Substitutions in a minibinder directed at a PilZ protein

The surface covered by the binder lay mainly on the C-terminal helices of the target, a Desulfovibrionaceae protein annotated as type IV pilus assembly PilZ, and extended to the neighbouring strands and loops. It mixed aromatic and aliphatic side chains with charged ones. All structures and binding effects described here came from computational prediction, and none was measured in the laboratory.

Target sequence: MTGNKRKSTRVDAGFEAYVTVGDVVIPVATKNISLKGALLEGCDDCLVGTKAELHIPLSPAVRIVTEGEILRAANNETAMIFSEMDELSFTFLHRLVQLNTKDPDAVNEELMEIFEKL

Starting 70-residue binder: RFRLKWNKKGMAKALFRIMALDFKEAMEDNSGKEISESTLKKYKKMLKLLKKLDPEMAEEFEKMLEEFLQ

Predicted starting complex, target first:
């Protein structure tokens, strides 16, 4: 219960991924993910406040790519808040969260809130 | 504060894809016969938002929904 915030539904989904900062590629894994951010492992050396890209290849033809900012990185937990992704990545992210949640109505409300704030 | 930043076209594409996938799954679950009143209210709410983003895509979904309801 304690991980669930009013503004963001998180699902415990462990995906192999990587973070890029400029030309540097850092293999990571997700510990959880929401429509607005992710908790990662493998990125303790990521600098707080840094803009980075998270790449989650789900299949040969399906990947989520999102830009975000590192909010904290310690104890094999790195928090990233998303700032920009294309429409296809968002569609896949929404589907991923929707399929893994026990509260799909909350996820739909979060979706509507995101689109209402143009 | 962070927000997702997209242009309106990108946002419209994402919303339309989400709506269309959900509609297709709903039709498969009901053998293409009926959509519940609560589900219809959900689509109408999403359509209002889609109209603000891309009226042409909203019209396309409205046509899909109207054709099914007939």
């Amino acid at each position: 219960m304690t991980g669930n915030k009013r503004k963001s539904t998180r699902v415990d989904a462990g995906f192999e991924a990587y973070v890029t900062v400029g030309d540097v590629v850092i293999p990571v894994a997700t510990k959880n993910i929401s429509l607005k951010g992710a908790l990662l492992e493998g990125c303790d050396d990521c600098l707080v406040g840094t803009k980075a890209e998270l790449h989650i290849p789900l299949s040969p033809a399906v990947r989520i790519v999102t830009e975000g900012e590192i909010l904290r990185a310690a104890n094999n937990e790195t928090a990233m808040i998303f700032s920009e992704m294309d429409e296809l990545s968002f569609t896949f992210l929404h589907r991923l969260v929707q399929l893994n949640t026990k509260d799909p109505d909350a996820v739909n409300e979060e979706l509507m809130e995101i689109f209402e704030k143009l | 504060r962070f927000r997702l930043k997209w242009n309106k076209k990108g946002m419209a594409k994402a919303l339309f894809r989400i709506m269309a996938l959900d509609f297709k799954e709903a039709m498969e679950d009901n053998s293409g016969k009926e959509i519940s009143e609560s589900t219809l209210k959900k689509y109408k709410k999403m359509l209002k938002l889609l109209k603000k983003l891309d009226p042409e895509m909203a019209e396309e979904f409205e046509k899909m929904l109207e054709e099914f309801l007939q």

The starting design could not be placed on the target with confidence. Each mutant was made from, and compared with, the best design so far, termed the incumbent.

1. For binding to the target, Glu25Asp was predicted to be beneficial. The binder now adopted a confident pose, in which Asp25, in its first helix, formed a salt bridge with the target's Arg95. Since both acids carry the same charge, the shorter side chain may have positioned its carboxylate better. The substitution was carried forward.

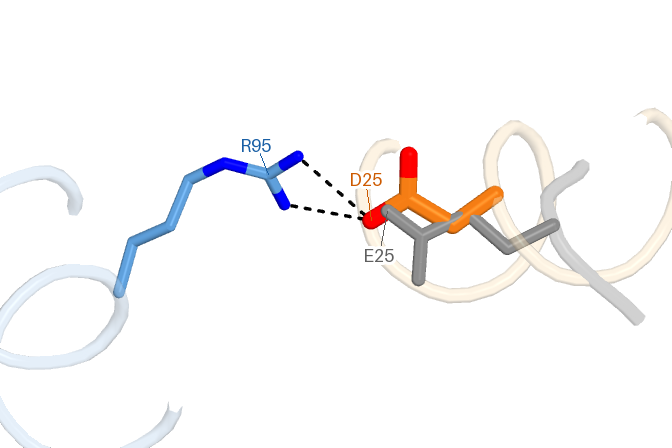
Glu25Asp and the target's Arg95, with the old side chain gray, the new one orange and target residues blue. In every panel, a dashed line is a polar contact in that particular model; the discussion ignores those that don't recur across predictions.

2. Arg1Glu/Leu4Phe/Ile18Phe greatly weakened predicted binding, and no reliable pose remained. In the incumbent, Arg1 had made no consistent contact, Leu4 in the N-terminal loop had lain against the target's Phe90 and Ile114, and Ile18 in the first helix had nestled among its Phe90, Thr91, His94 and Leu111. The added rings may have crowded these sites, although no single substitution could be blamed.

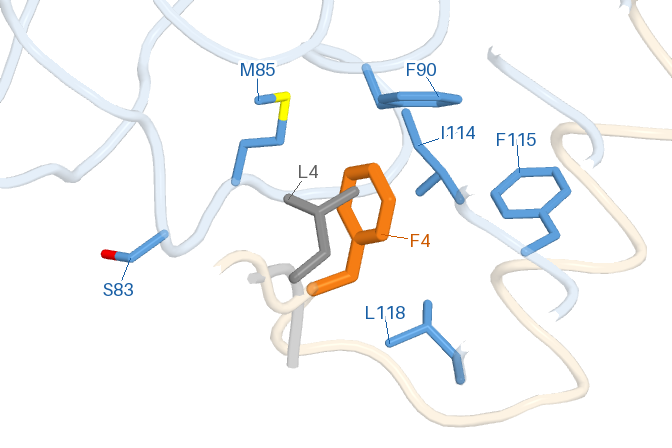
Leu4Phe with the target's Met85, Phe90, Ile114 and Phe115.

3. The Arg3Asn/Leu53Phe mutant showed improved binding in the model and became the incumbent. Loop residue 3 gave up a marginal contact with the target's Ser83 and Glu84, while Phe53, in the second helix, reached the target's Phe115, which leucine had not steadily touched. Aromatic packing was a plausible source of the gain, but the substitutions were not separated.

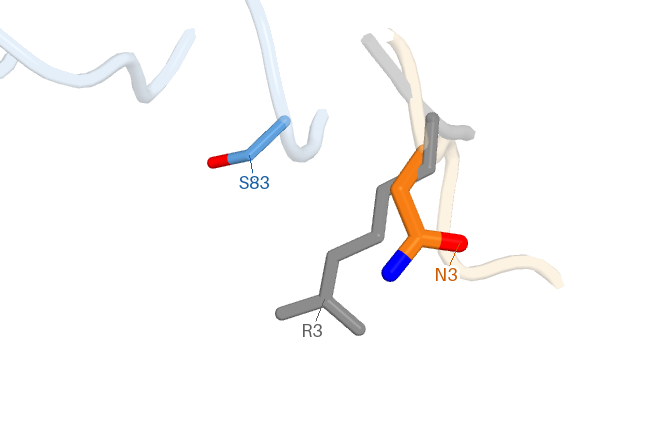
Arg3Asn beside the target's Ser83.

4. A large loss of affinity was predicted for Phe2Tyr/Lys13Arg/Leu49Arg, which could not be docked with confidence. Phe2 had rested on the target's Lys36, Lys13 on its Glu87, and Leu49, in the second helix, on its Met112, Phe115 and Glu116. Placing a charge against methionine and phenylalanine may have been costly, though the other changes could have contributed.

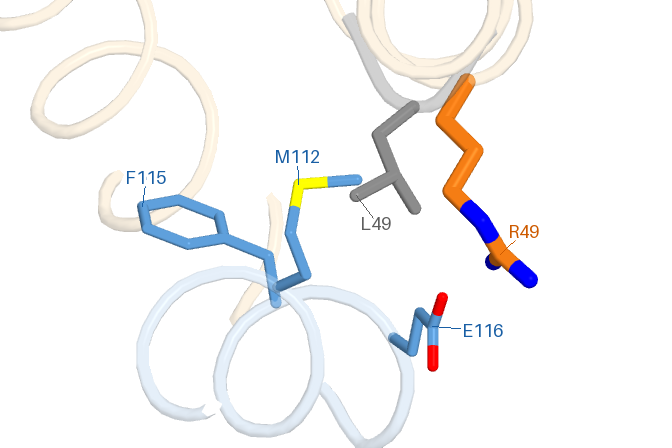
Leu49Arg, laid onto the earlier design's pose, with the target's Met112, Phe115 and Glu116.

5. For predicted binding, Phe2Trp/Asn3Leu/Ile18Gln was strongly detrimental, leaving the pose uncertain. Asn3 had no regular partner to lose, but tryptophan enlarged the residue that had lain on the target's Lys36, and glutamine brought a polar amide to the largely nonpolar site around its Phe90 and Leu111. Either could have disturbed the fit.

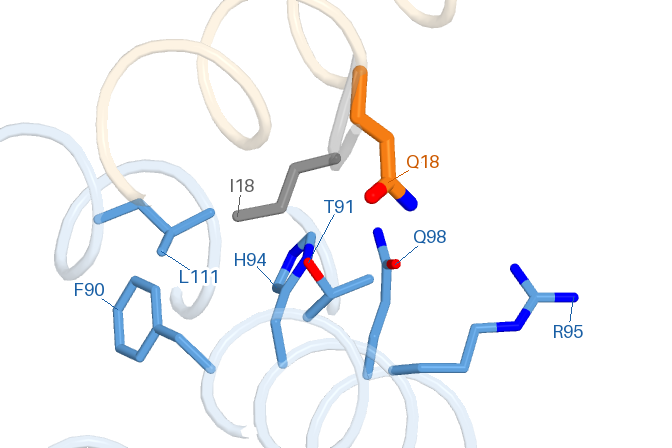
Ile18Gln with the target's Phe90, Thr91, His94 and Leu111.

6. Arg17Met improved computed binding and was retained. Arginine at this first-helix position had touched only the target's Leu88, whereas methionine also lay against Glu87 and Thr91. A flexible, uncharged side chain probably suited the carbon atoms exposed along this target helix. The binder's Phe2 and Trp6 also gained contacts, with the target's Phe82 and Asp86 respectively.

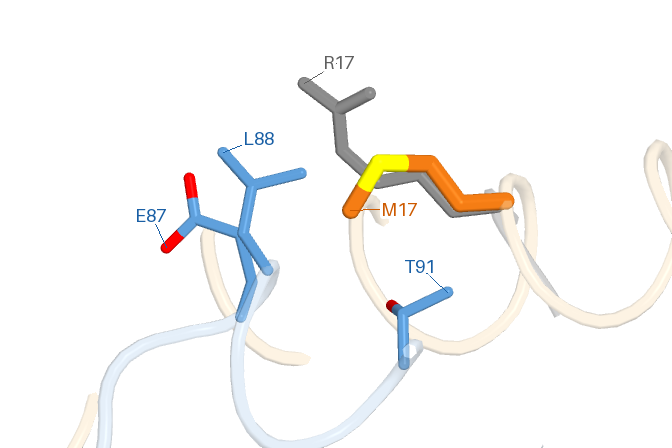
Arg17Met with the target's Glu87, Leu88 and Thr91.

7. The Phe2Thr/Ala14Gly/Phe53Leu mutant showed sharply reduced binding in the prediction. Thr2 kept the target's Lys36 and Phe82 but lost Ile81 and Ile114. Gly14 only grazed the target's Glu87, on which alanine had rested, along with Thr91 and Phe115, and Leu53 scarcely reached Phe115. The binder's Lys13 and Met17 each lost a contact too. All three substitutions removed nonpolar bulk, which suggested a cumulative loss of packing.

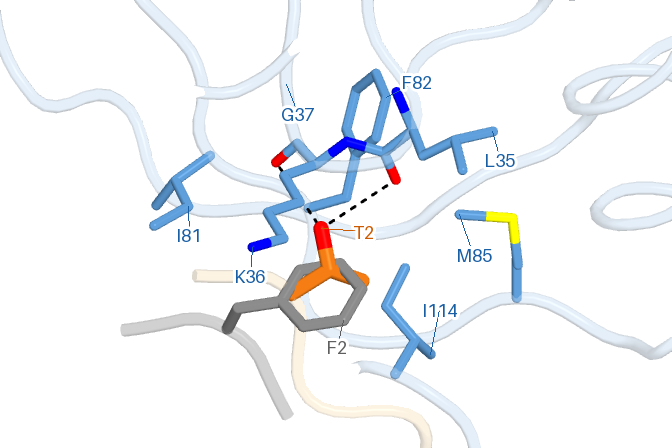
Phe2Thr with the target's Lys36, Ile81, Phe82 and Ile114.

8. The model pointed to a loss of affinity for Leu4Phe/Ala14Val/Asp25Ser. Phe4 kept the target's Phe90 but exchanged Met85 for Ile114 and Leu118, and Val14 added its Phe90 and Phe115 to the existing Glu87 contact. Ser25 reduced the salt bridge with the target's Arg95 to a hydrogen bond, while contacts along the binder's loop shifted. The lost charge pair may have outweighed the new packing, or the larger residues may have fitted poorly.

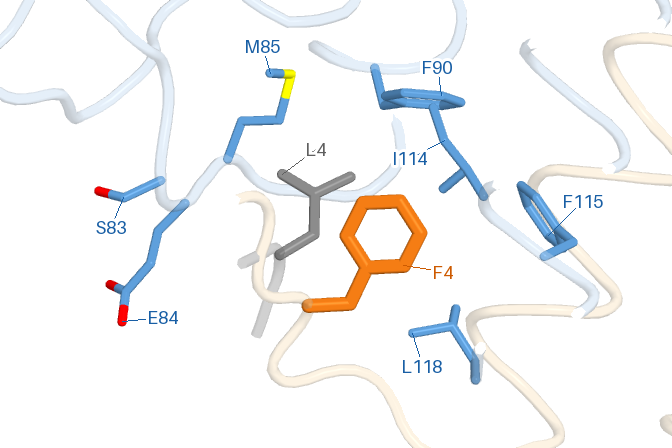
Leu4Phe with the target's Met85, Phe90, Ile114 and Leu118.

9. For binding to the target, Asp22Leu was computed to be strongly detrimental. Asp22, in the first helix, had no persistent partner, and leucine merely brushed the target's polar Gln98 and Asn108. In the second helix, Lys42 lost the target's Asn108, while Met46 gained it and Lys45 gained Met112. These small shifts did not explain so large an effect.

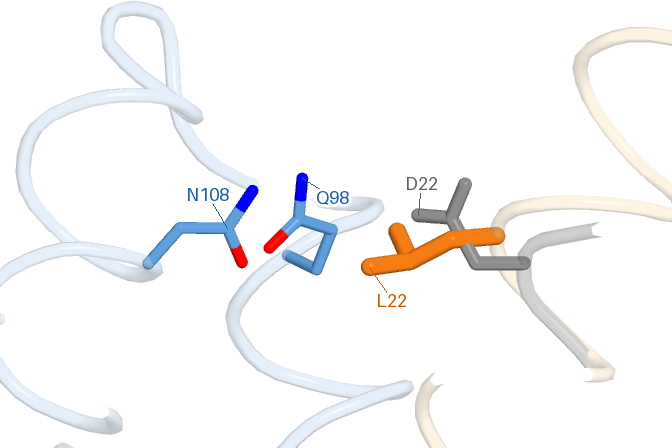
Asp22Leu near the target's Gln98 and Asn108.

10. Lys45Arg had essentially no effect on predicted binding and was not adopted. Lysine, in the second helix, had just reached the target's Met112; arginine lay against it and formed salt bridges with Glu109 and Glu116. The binder's Lys5 also paired with the target's Glu84, although Phe2 and Trp6 each lost a contact. Exposed charge pairs often contribute little, because water competes for them.

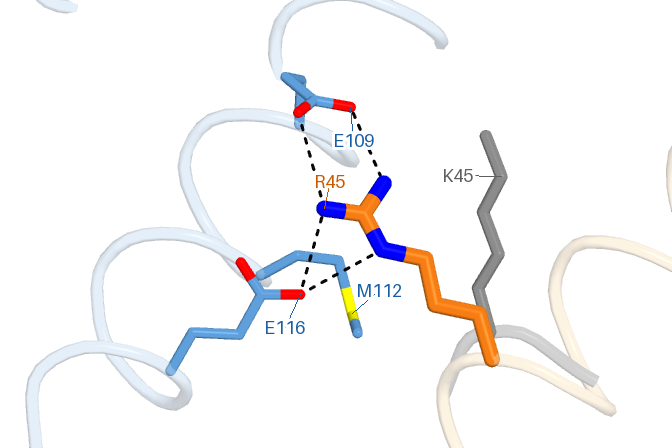
Lys45Arg with the target's Glu109, Met112 and Glu116.

11. The Ile18Leu/Leu49Trp mutant showed greatly reduced binding in the model, with no dependable pose. Both side chains remained hydrophobic, which suggested a problem of shape. Leucine branches differently from the isoleucine that had fitted between the target's Phe90 and Leu111, and tryptophan may have been too large for the site at its Met112 and Phe115. Their separate effects were unknown.

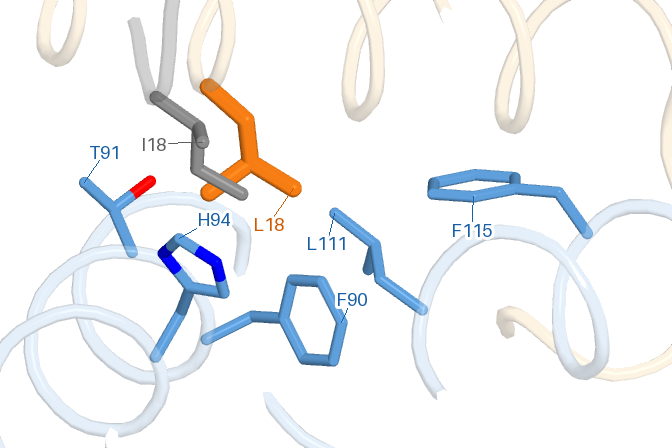
Ile18Leu with the target's Phe90, Thr91, His94 and Leu111.

12. A loss of affinity was predicted for Lys42Met. Both residues, in the second helix, lay against the target's Asn108. The binder's Lys45 and Met46 gained contacts with the target's Met112 and Asn108 respectively, but Leu49 lost Phe115. A slight displacement of the helix, or removal of a positive charge near an acidic surface, might have been responsible.

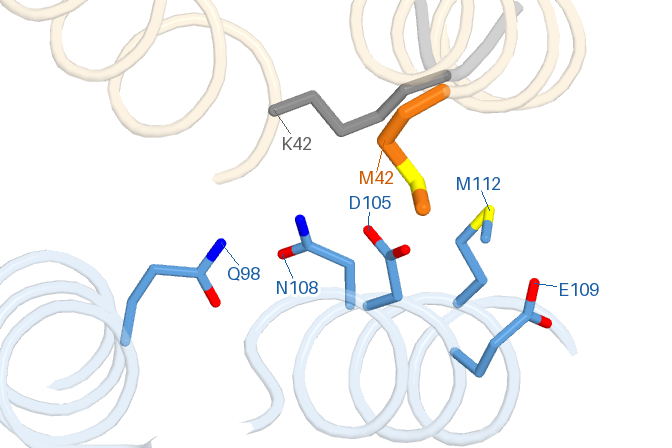
Lys42Met with the target's Asp105, Asn108 and Glu109.

13. For binding to the target, Gly10Gln was predicted to be beneficial, and the mutant became the incumbent. Glycine, early in the first helix, had hardly touched the target's Glu87, whereas glutamine lay along it and donated a hydrogen bond. Replacing glycine may also have steadied the helix. The binder's Leu4 and Ala14 gained the target's Glu84 and Phe115 respectively, while Trp6 and Leu49 lost some packing.

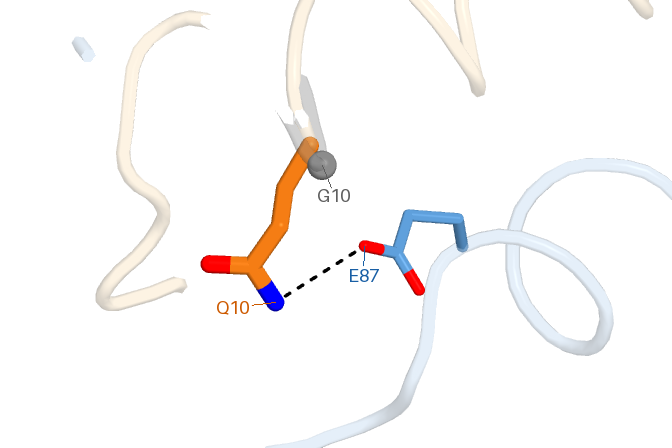
Gly10Gln beside the target's Glu87.

14. Trp6Met/Met11Ala/Leu49Ile improved modelled binding, and all three were kept. In the loop, Met6 retained the target's Phe90 and Leu118 and lay against Met85, giving up tryptophan's hydrogen bond to that residue's backbone and its contacts with Glu87 and Phe115. Ala11 kept the target's Phe115 but lost Leu118, and Ile49 added Phe115 to Met112 and Glu116. The binder's Lys5 gained a main-chain hydrogen bond with the target's Ser83. Smaller residues at 6 and 11 may have let the binder settle closer, though no substitution was tested alone.

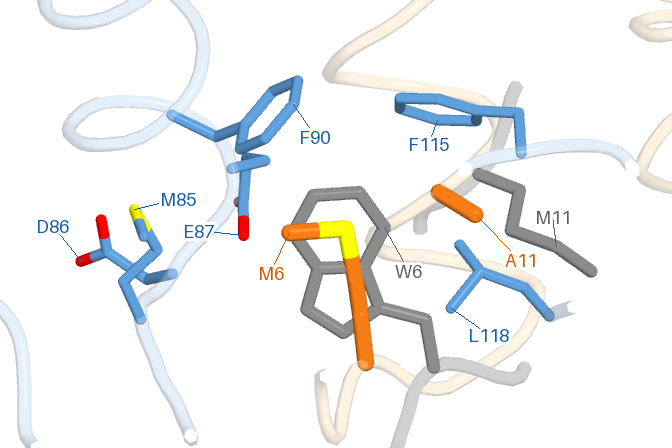
Trp6Met and Met11Ala with the target's Met85, Phe90, Phe115 and Leu118.

15. The Lys45Arg mutant, remade from the new incumbent, showed practically unchanged binding in the prediction and was set aside. Arginine preserved the lysine's contact with the target's Met112 and again bridged to Glu109 and Glu116. These charge pairs thus brought no evident benefit in either background.

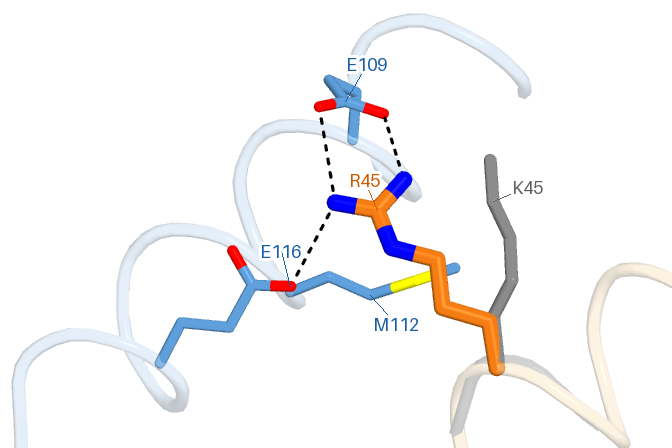
Lys45Arg with the target's Glu109, Met112 and Glu116.

16. The model indicated a large loss of affinity for Ile18Asn. Asparagine still touched the target's Thr91 and His94, and hydrogen-bonded to the latter, but lost Phe90 and Leu111. The binder's Leu21 gained the target's Arg95, while Met6 lost Leu118. This single substitution suggested that a polar contact could not replace nonpolar packing here.

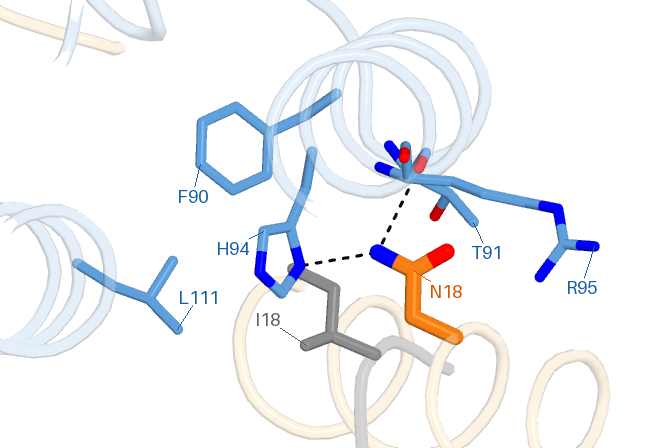
Ile18Asn with the target's Phe90, Thr91, His94 and Leu111.

The best design overall was mutant 14, which carried Arg3Asn/Trp6Met/Gly10Gln/Met11Ala/Arg17Met/Glu25Asp/Leu49Ile/Leu53Phe. It had a confidently modelled interface and was predicted to bind far better than the starting design.

Final binder: RFNLKMNKKQAAKALFMIMALDFKDAMEDNSGKEISESTLKKYKKMLKILKKFDPEMAEEFEKMLEEFLQ

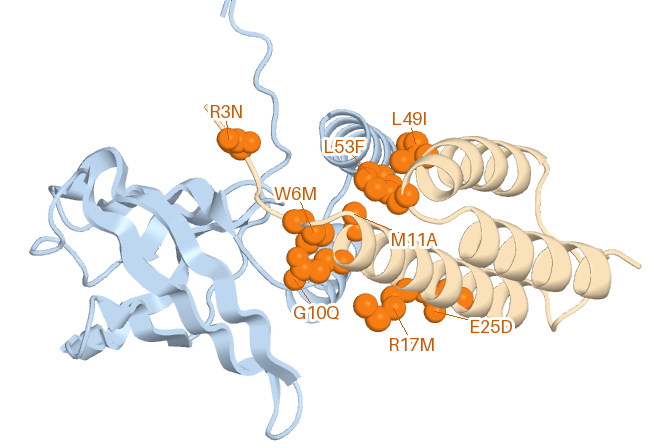
The final complex, with the target pale blue, the binder pale orange and side chains differing from the start as orange spheres.

The predictions favored a binder that covered the target's Phe90, Leu111, Met112, Ile114, Phe115 and Leu118 with nonpolar side chains of well-matched size. Ile18 appeared central, since every mutant replacing it fared far worse. Phe2, Leu4 and Met6 supplied packing from the binder's loop, while Ala11, Ala14, Ile49 and Phe53 surrounded the target's Phe115, although these positions were varied only in combination. Single substitutions supported methionine at 17, glutamine at 10 beside the target's Glu87, and aspartate at 25 opposite its Arg95.

The predictions disfavored a polar residue at binder position 18 and nonpolar replacements for Asp22 or Lys42. Less certainly, they argued against arginine or tryptophan at 49 and against trimming positions 2, 14 and 53 together. Additional salt bridges from position 45 offered no predicted advantage.